# A helical minibinder against a Chitinophaga recombinase family protein

The target was a recombinase family protein from Chitinophaga, possibly a single domain of it.

Target sequence: MKIADLYIRARCDDPARQKLMEQLQEKELEEYCIANNIKIRAKVIDNCSAGNFDRPGWSEYYDRLVSSTVWPDLILFTTWDRFTRNLENFLIVKSNLDRMQITAKAIKTNIFLEAAIRTWRSKEL

The starting design was a 65-residue minibinder: VSEDDEERETAKLALKIMELAKKGDDDVRELIKSMSDETALKIVGAFAENGFEELVEAIIEARKA

Structure prediction before any mutation:
């Protein structure tokens, strides 16, 4: 059974909408874990105001991860733009997680993009 | 404007990037620059999950400039 930590990032100025966005992401991630027989270990939630792009929840979580001897198999989020702030940081974070044997994965699949990739690969034969 | 329409457009962009990059066509750089940050992250994430590391690097390099 794989073990996952969930990362949730809601960006909204209205506290009620922010809470709703958090709850929706949490529900989607929980349903994914149930469907795939994944045990949830931890949930990390970052709230963003319009004028503040800091990720204190991620920063604290990542510091614990690097200093820990117990790691999840997966870090799950709904889409990649919830997980990473910019493209430069994308490679650094992914490389570091790979060394810890932690897979970062977006659970919302773009089925059209996946189909395009499969078609592309079939042409490489 | 539906979520499906946005996903289809993202898929079209990703496919065109793969085609232009395979040909070595410099037009791929302009296409990459034209994307929003949100769209670029979605495409880079999908390419990384599918092992297209050279395309991931190309997208990131083109958007630094």
């Amino acid at each position: 059974m794989k073990i996952a930590d969930l990362y949730i990032r809601a960006r909204c100025d209205d506290p009620a909408r922010q809470k709703l966005m958090e709850q929706l992401q949490e529900k989607e991630l929980e349903e994914y874990c149930i469907a795939n027989n994944i045990k949830i270990r931890a949930k990390v939630i970052d709230n963003c105001s319009a004028g503040n792009f800091d990720r204190p929840g991620w920063s604290e979580y990542y510091d614990r991860l690097v200093s820990s001897t117990v790691w999840p198999d997966l870090i799950l989020f709904t889409t990649w733009d919830r997980f990473t702030r910019n493209l430069e940081n994308f490679l650094i974070v992914k490389s570091n997680l790979d060394r810890m044997q932690i897979t970062a994965k977006a659970i919302k699949t773009n089925i059209f993009l996946e189909a395009a990739i499969r078609t592309w690969r079939s042409k490489e034969l | 404007v539906s979520e499906d329409d946005e996903e289809r457009e993202t898929a079209k962009l990703a496919l065109k990037i793969m085609e232009l990059a395979k040909k070595g066509d410099d037009d791929v750089r302009e296409l990459i620059k034209s994307m929003s940050d949100e769209t670029a992250l979605k495409i880079v994430g999908a390419f990384a999950e599918n092992g297209f590391e050279e395309l991931v690097e190309a997208i990131i390099e083109a958007r630094k400039a």

The binder's first helix lay along the target's helix carrying F112, L113 and W120, and ended with a salt bridge from binder K22 to target E124. Its third helix set L41, V44 and A48 against a largely nonpolar patch around target L87 and F90, while E49 hydrogen-bonded to target W80 and the backbone of A106. Binder F52, in the following loop, touched target I117, W120 and R121, and the fourth helix rested on target L87 and L91.

All structures and effects on binding described here are a model's predictions, not measurements. Each step edited the parent sequence, meaning the best design up to that point.

## 1. L41M

The edit L41M, in the binder's third helix, gave a predicted gain. Leucine had touched target D81, T84 and L87; methionine kept these and also reached W80 and F90. Its longer, unbranched side chain probably threaded toward aromatic rings that leucine could not reach. This design became the parent sequence.

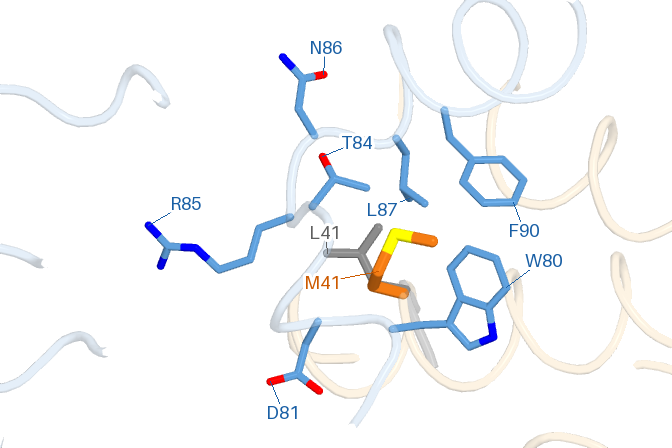
Binder edit L41M near target W80, D81, T84, L87 and F90, with the old side chain gray, the new one orange and target residues blue. Throughout, dashed lines are the polar contacts of just the one model drawn; only those that persist from model to model count as bonds in the text.

## 2. M18L

With M18L, in the first helix, predicted affinity was essentially unchanged. Both side chains lay against target W120, which binder L15 now also touched. Either nonpolar residue seemed adequate beside this ring, and M18 stayed.

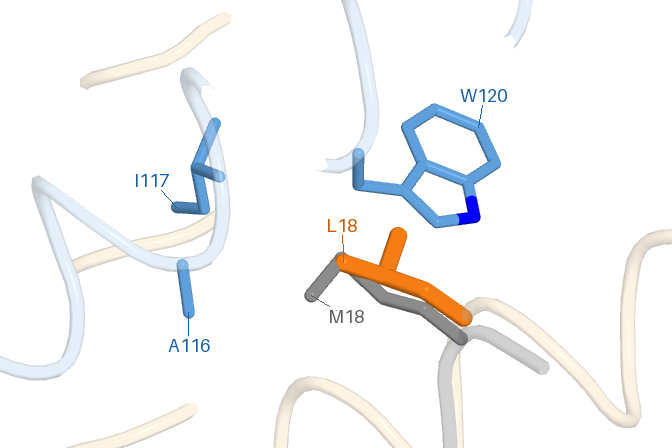
Binder edit M18L with target A116, I117 and W120.

## 3. E7Q and F52I

Together, E7Q in the first helix and F52I in the loop after the third came out ahead in the prediction. Glutamine shed a negative charge but kept glutamate's backbone hydrogen bond to target N110 and its contact with N110 and F112. Isoleucine held on to target I117 and gave up W120. Binder M18 gained target A116 and I117, while binder A48 lost target F90.

The smaller loop residue may have let the first helix settle closer, but neither edit was tested alone. Both were carried forward.

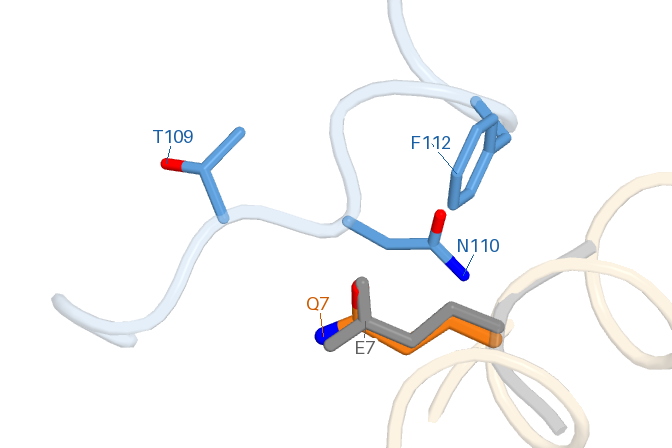
Binder edit E7Q with target T109, N110 and F112.

## 4. E38D

E38D, early in the third helix, ranked level with the parent sequence. Aspartate formed a salt bridge with target R85 but, like glutamate, remained close to the negatively charged target D81. A surface salt bridge competes with water and may have been worth little here. The edit was not kept.

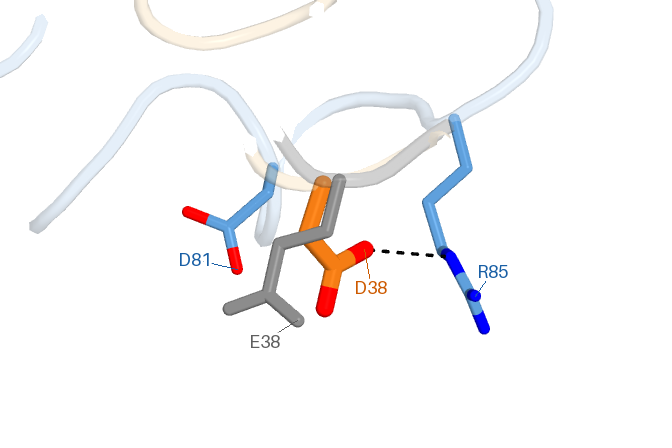
Binder edit E38D with target D81 and R85.

## 5. A46M and N50E

A46M and N50E, both in the third helix, produced a predicted loss. Methionine extended alanine's contact with target L113 to E114. At position 50, asparagine's hydrogen bond to target E114 gave way to a close pairing of like charges, although the new glutamate also formed a salt bridge with target R121. Repulsion, crowding at position 46 or both could have been responsible. The pair was discarded.

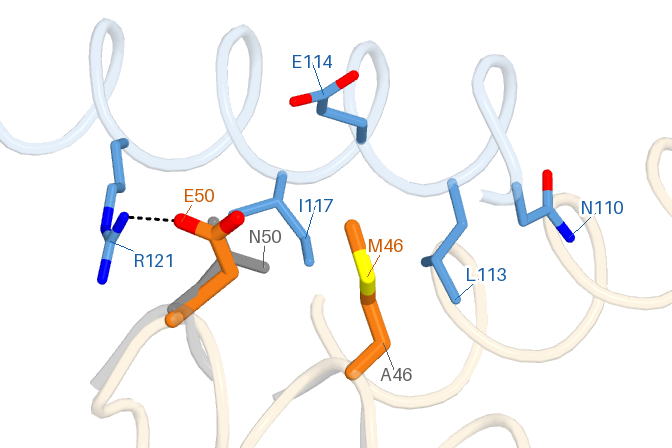
Binder edits A46M and N50E with target L113, E114, I117 and R121.

## 6. A11D

After A11D, in the first helix, predicted affinity was far lower. Alanine had nestled against target F112 and L113. Aspartate hydrogen-bonded to target N110 but lost F112, and binder Q7 lost its hold on both N110 and F112. A charge pressed against nonpolar side chains is costly to strip of water, and this one apparently also displaced its neighbor. A11 was retained.

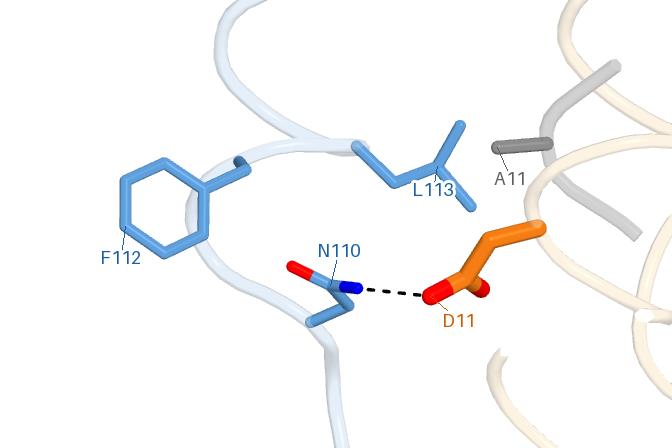
Binder edit A11D with target N110, F112 and L113.

## 7. K22H and V44F

The design with K22H in the first helix and V44F in the third ranked worse. Histidine touched target W120 but lacked lysine's salt bridge to E124. Phenylalanine met the same target residues as valine, L87 and F90, while binder M41 lost F90 and binder R63 lost L87. The missing charge and the intruding ring were both plausible causes, and neither edit was kept.

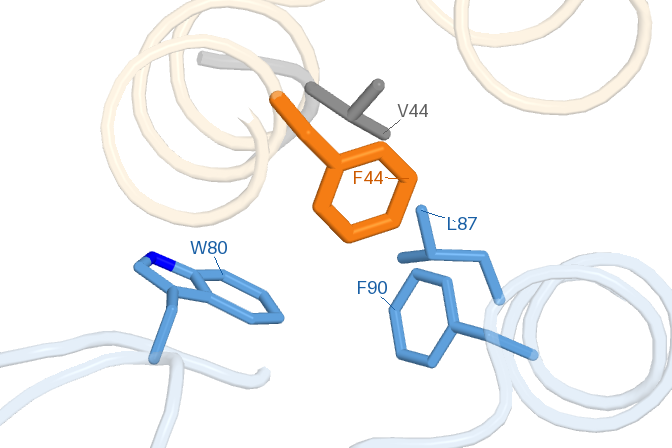
Binder edit V44F with target W80, L87 and F90.

## 8. M41Y and G51Y

M41Y, combined with G51Y in the loop after the third helix, brought a large predicted loss. Methionine had fitted among target W80, T84, R85, L87 and F90, whereas glycine had only grazed R121. The model could not place the edited binder reliably, so its contacts were unknown. A rigid ring may not have fitted at position 41, or the turn may have needed glycine's flexibility. The parent sequence stood.

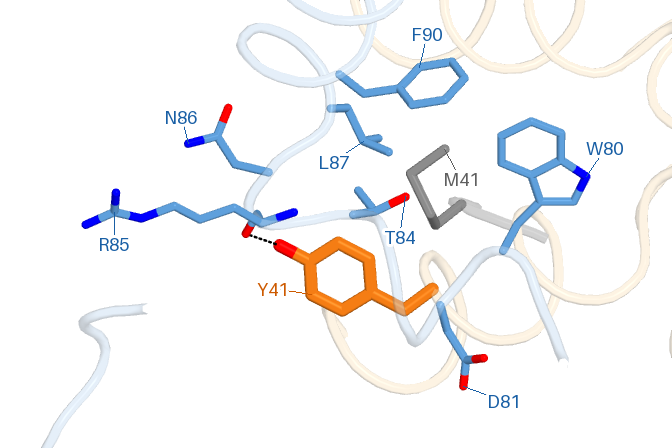
Binder edit M41Y with target W80, D81, T84, L87 and F90.

## 9. I60S

I60S, in the fourth helix, made no appreciable difference to the prediction. Serine kept isoleucine's contact with target L91 but lost L87. That a small polar residue could stand in for a hydrophobic one suggested that this position contributed little. I60 remained.

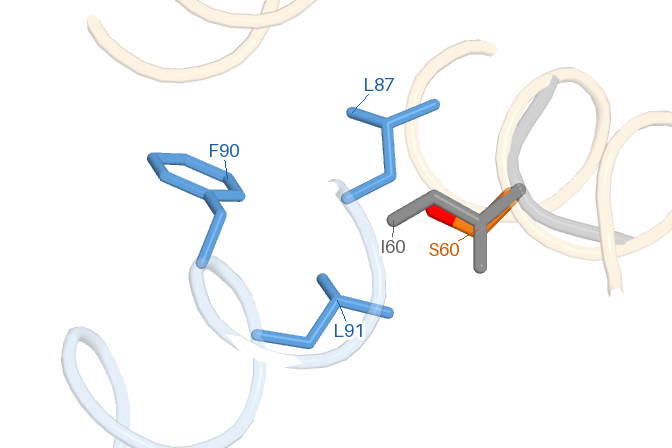
Binder edit I60S with target L87, F90 and L91.

## 10. M41S and V44P

With M41S and V44P in the third helix, the design scored far below the parent sequence. Serine touched target D81 and made a backbone hydrogen bond to T84, but abandoned W80, L87 and F90. Proline lost L87 and only brushed F90, and binder E49 lost its hydrogen bond to target W80. The pair probably left the nonpolar patch poorly covered, and proline, which lacks a backbone NH, may also have distorted the helix. Both edits were dropped.

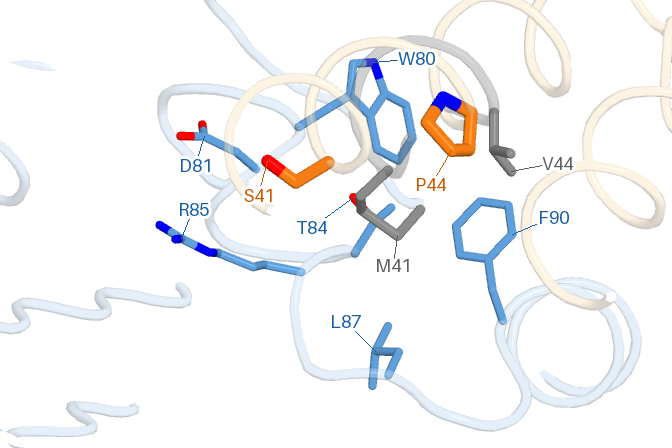
Binder edits M41S and V44P with target W80, T84, L87 and F90.

## 11. Q7T

Q7T, in the first helix, came out behind in the prediction. Threonine preserved glutamine's backbone hydrogen bond and its contacts with target N110 and F112, so the local contacts did not explain the result. Threonine branches next to the backbone and is a modest helix former, which may have mattered. Q7 was kept.

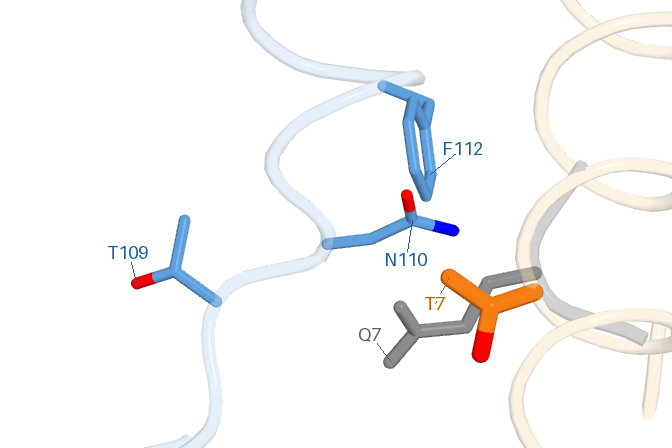
Binder edit Q7T with target T109, N110 and F112.

## 12. V44P and I52W

Pairing V44P with the loop edit I52W left predicted affinity far lower. Valine had rested on target L87 and F90, and isoleucine on I117; for the edited binder, no trustworthy arrangement emerged. A second large loss involving proline cast suspicion on it, although tryptophan's bulk could also have interfered. Neither edit went forward.

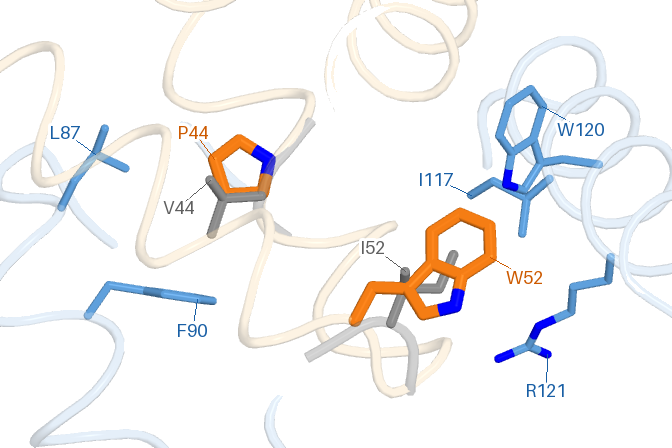
Binder edits V44P and I52W with target L87, F90, I117 and W120.

## 13. E49Y and K64N

E49Y in the third helix and K64N near the binder's C-terminus together ranked worse. Tyrosine lay against target K105 and hydrogen-bonded to it, but gave up glutamate's hydrogen bonds to target W80 and the A106 backbone. Asparagine hydrogen-bonded to target E88, which lysine had scarcely reached. The new bonds seemingly did not replace the old, even with glutamate's charge removed from beside target E114. The parent sequence was unchanged.

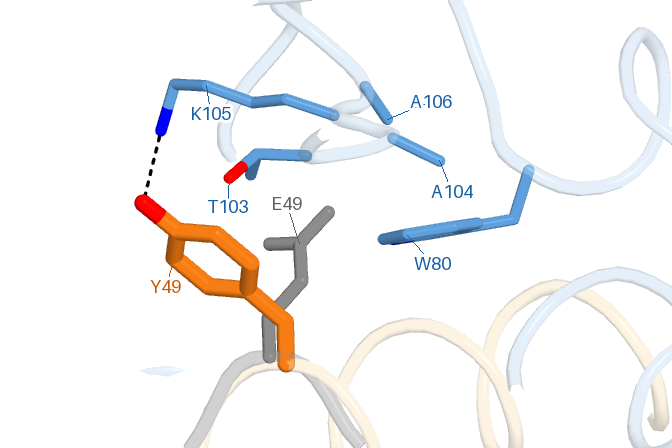
Binder edit E49Y with target W80, K105 and A106.

## 14. E38D and E49F

The combination of E38D and E49F gave a predicted loss. Aspartate again formed a salt bridge with target R85, as did binder D37. Phenylalanine touched target W80 and K105, but its ring could not reproduce glutamate's hydrogen bonds. Since E38D alone had been neutral, E49F was the likelier cause, consistent with the tyrosine result. The pair was set aside.

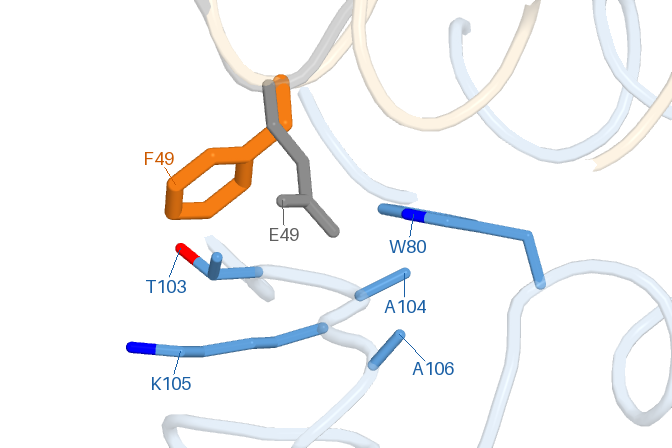
Binder edit E49F with target W80, K105 and A106.

## 15. A46W

A46W, in the third helix, scored far below the parent sequence. Tryptophan spread from alanine's partner, target L113, to E114 and I117, while binder N50 lost its hydrogen bond to E114. The wider contact probably reflected crowding where the helices sat close, which would also fit the loss seen in the pair containing A46M. Alanine stayed.

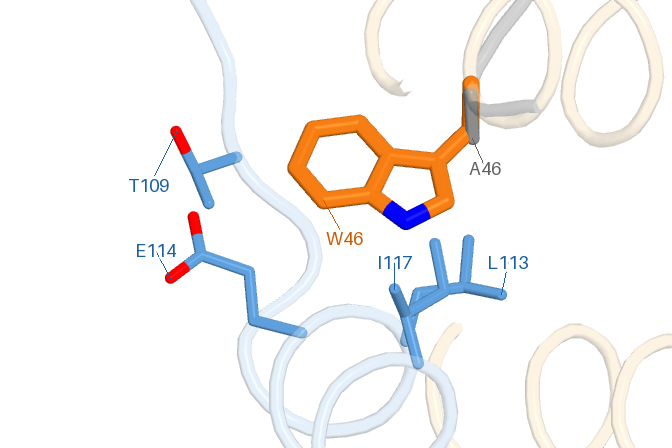
Binder edit A46W with target L113, E114 and I117.

## 16. I60Y

With I60Y, the prediction was about even. Tyrosine added target E88 to isoleucine's contacts with L87 and L91, while binder M41 lost target W80. As serine had also been neutral, this fourth-helix position appeared indifferent to size. The edit was not adopted.

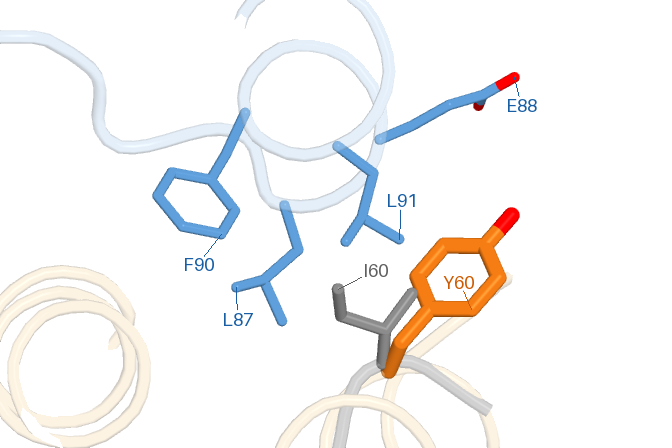
Binder edit I60Y with target L87, E88 and L91.

## 17. K22N and M41L

Under K22N and M41L, predicted affinity was lower. Asparagine lost the salt bridge to target E124 and made only glancing contact with W120. Leucine drew back from target W80, R85 and F90, reversing the first step. That reversal probably accounted for some of the loss, leaving the cost of K22N uncertain. Both edits were discarded.

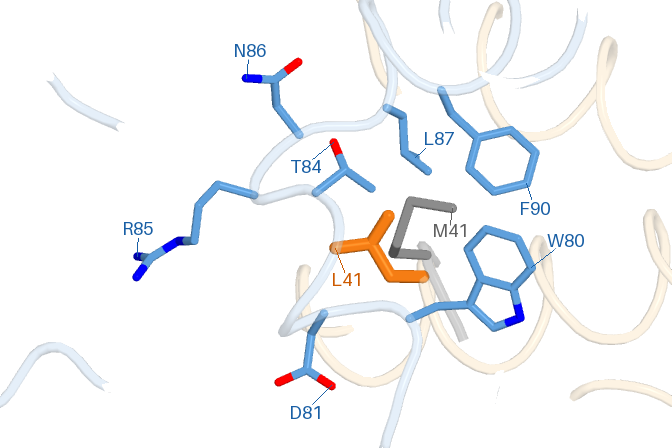
Binder edit M41L with target W80, D81, T84, L87 and F90.

## 18. V1S and K22R

V1S at the N-terminus and K22R in the first helix yielded a predicted gain. Neither residue at position 1 made lasting contact with the target. Arginine kept the salt bridge to target E124, lay against both E124 and W120, and hydrogen-bonded to the W120 backbone. Its broad guanidinium group can engage several partners at once, making it the likelier source of the gain, though it was not tested alone. Both edits entered the parent sequence.

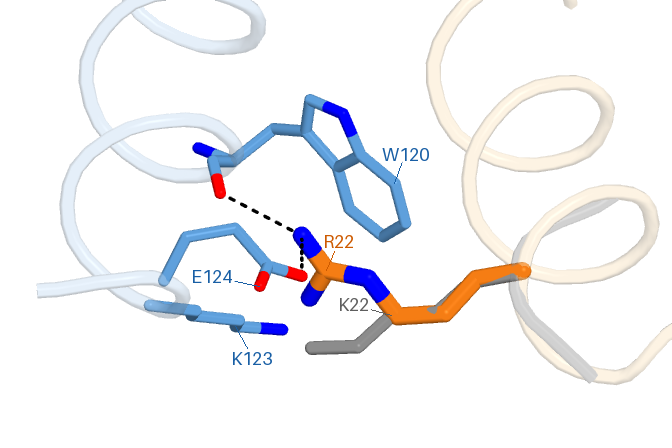
Binder edit K22R with target W120, K123 and E124.

## 19. Q7D and N50T

Q7D and N50T together ranked about the same as the parent sequence. Aspartate retained the contacts with target N110 and F112. Threonine kept target I117 and the backbone hydrogen bond to R121 but lost the bond to E114. Glutamine's length and that bond thus seemed dispensable, unless the edits offset each other. Neither was kept.

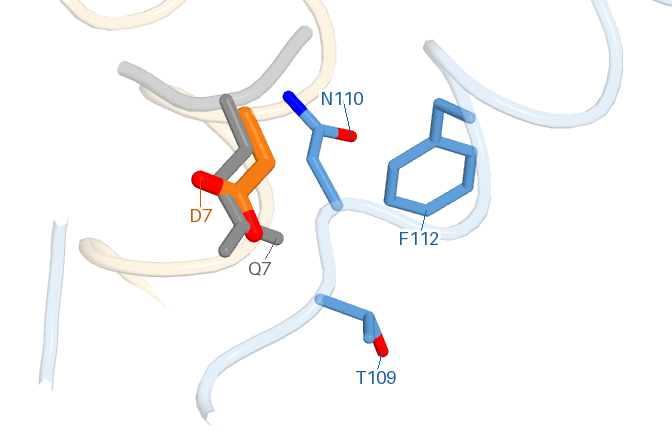
Binder edit Q7D with target T109, N110 and F112.

## The final design and what the target favors

The best design came from step 18 and carried V1S, E7Q, K22R, L41M and F52I. It ranked far better than the start, with a confidently predicted interface.

Final sequence: SSEDDEQRETAKLALKIMELARKGDDDVRELIKSMSDETAMKIVGAFAENGIEELVEAIIEARKA

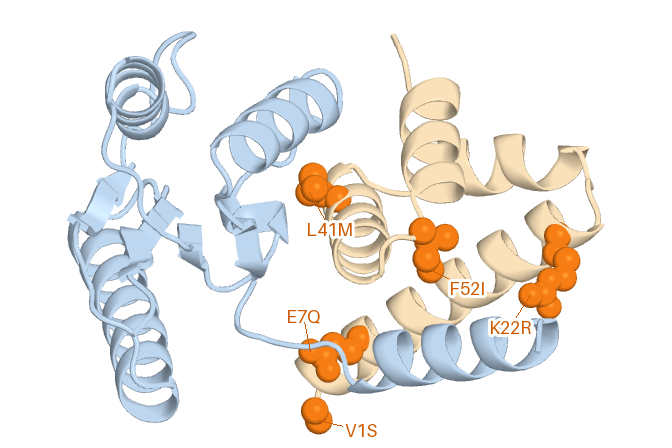
The final complex, with the target pale blue, the binder pale orange and side chains that differ from the start shown as orange spheres.

The predictions favored a binder covering two nonpolar surfaces with closely fitted side chains. Against target W80, L87 and F90, they favored flexible methionine at binder position 41, with compact valine at 44. Along target F112 to W120, they favored alanine at 11 and 46, methionine or leucine at 18 and, tentatively, isoleucine at 52.

Among polar positions, the predictions favored glutamate at 49, for its hydrogen bonds to target W80 and A106, and a long positive side chain at 22 facing target E124, apparently best supplied by arginine. Position 7 accepted glutamine or, in a paired edit, aspartate. Position 60 was permissive, and either acidic residue served at 38.

The clearest things to avoid were a charge at 11, a bulky ring at 46 and, less severely, threonine at 7. Paired edits also argued against proline at 44, tyrosine or serine at 41, aromatic rings at 49 and an added acid beside target E114. Extra contacts were not enough to raise predicted affinity; they seemed to help only when the neighboring fit survived.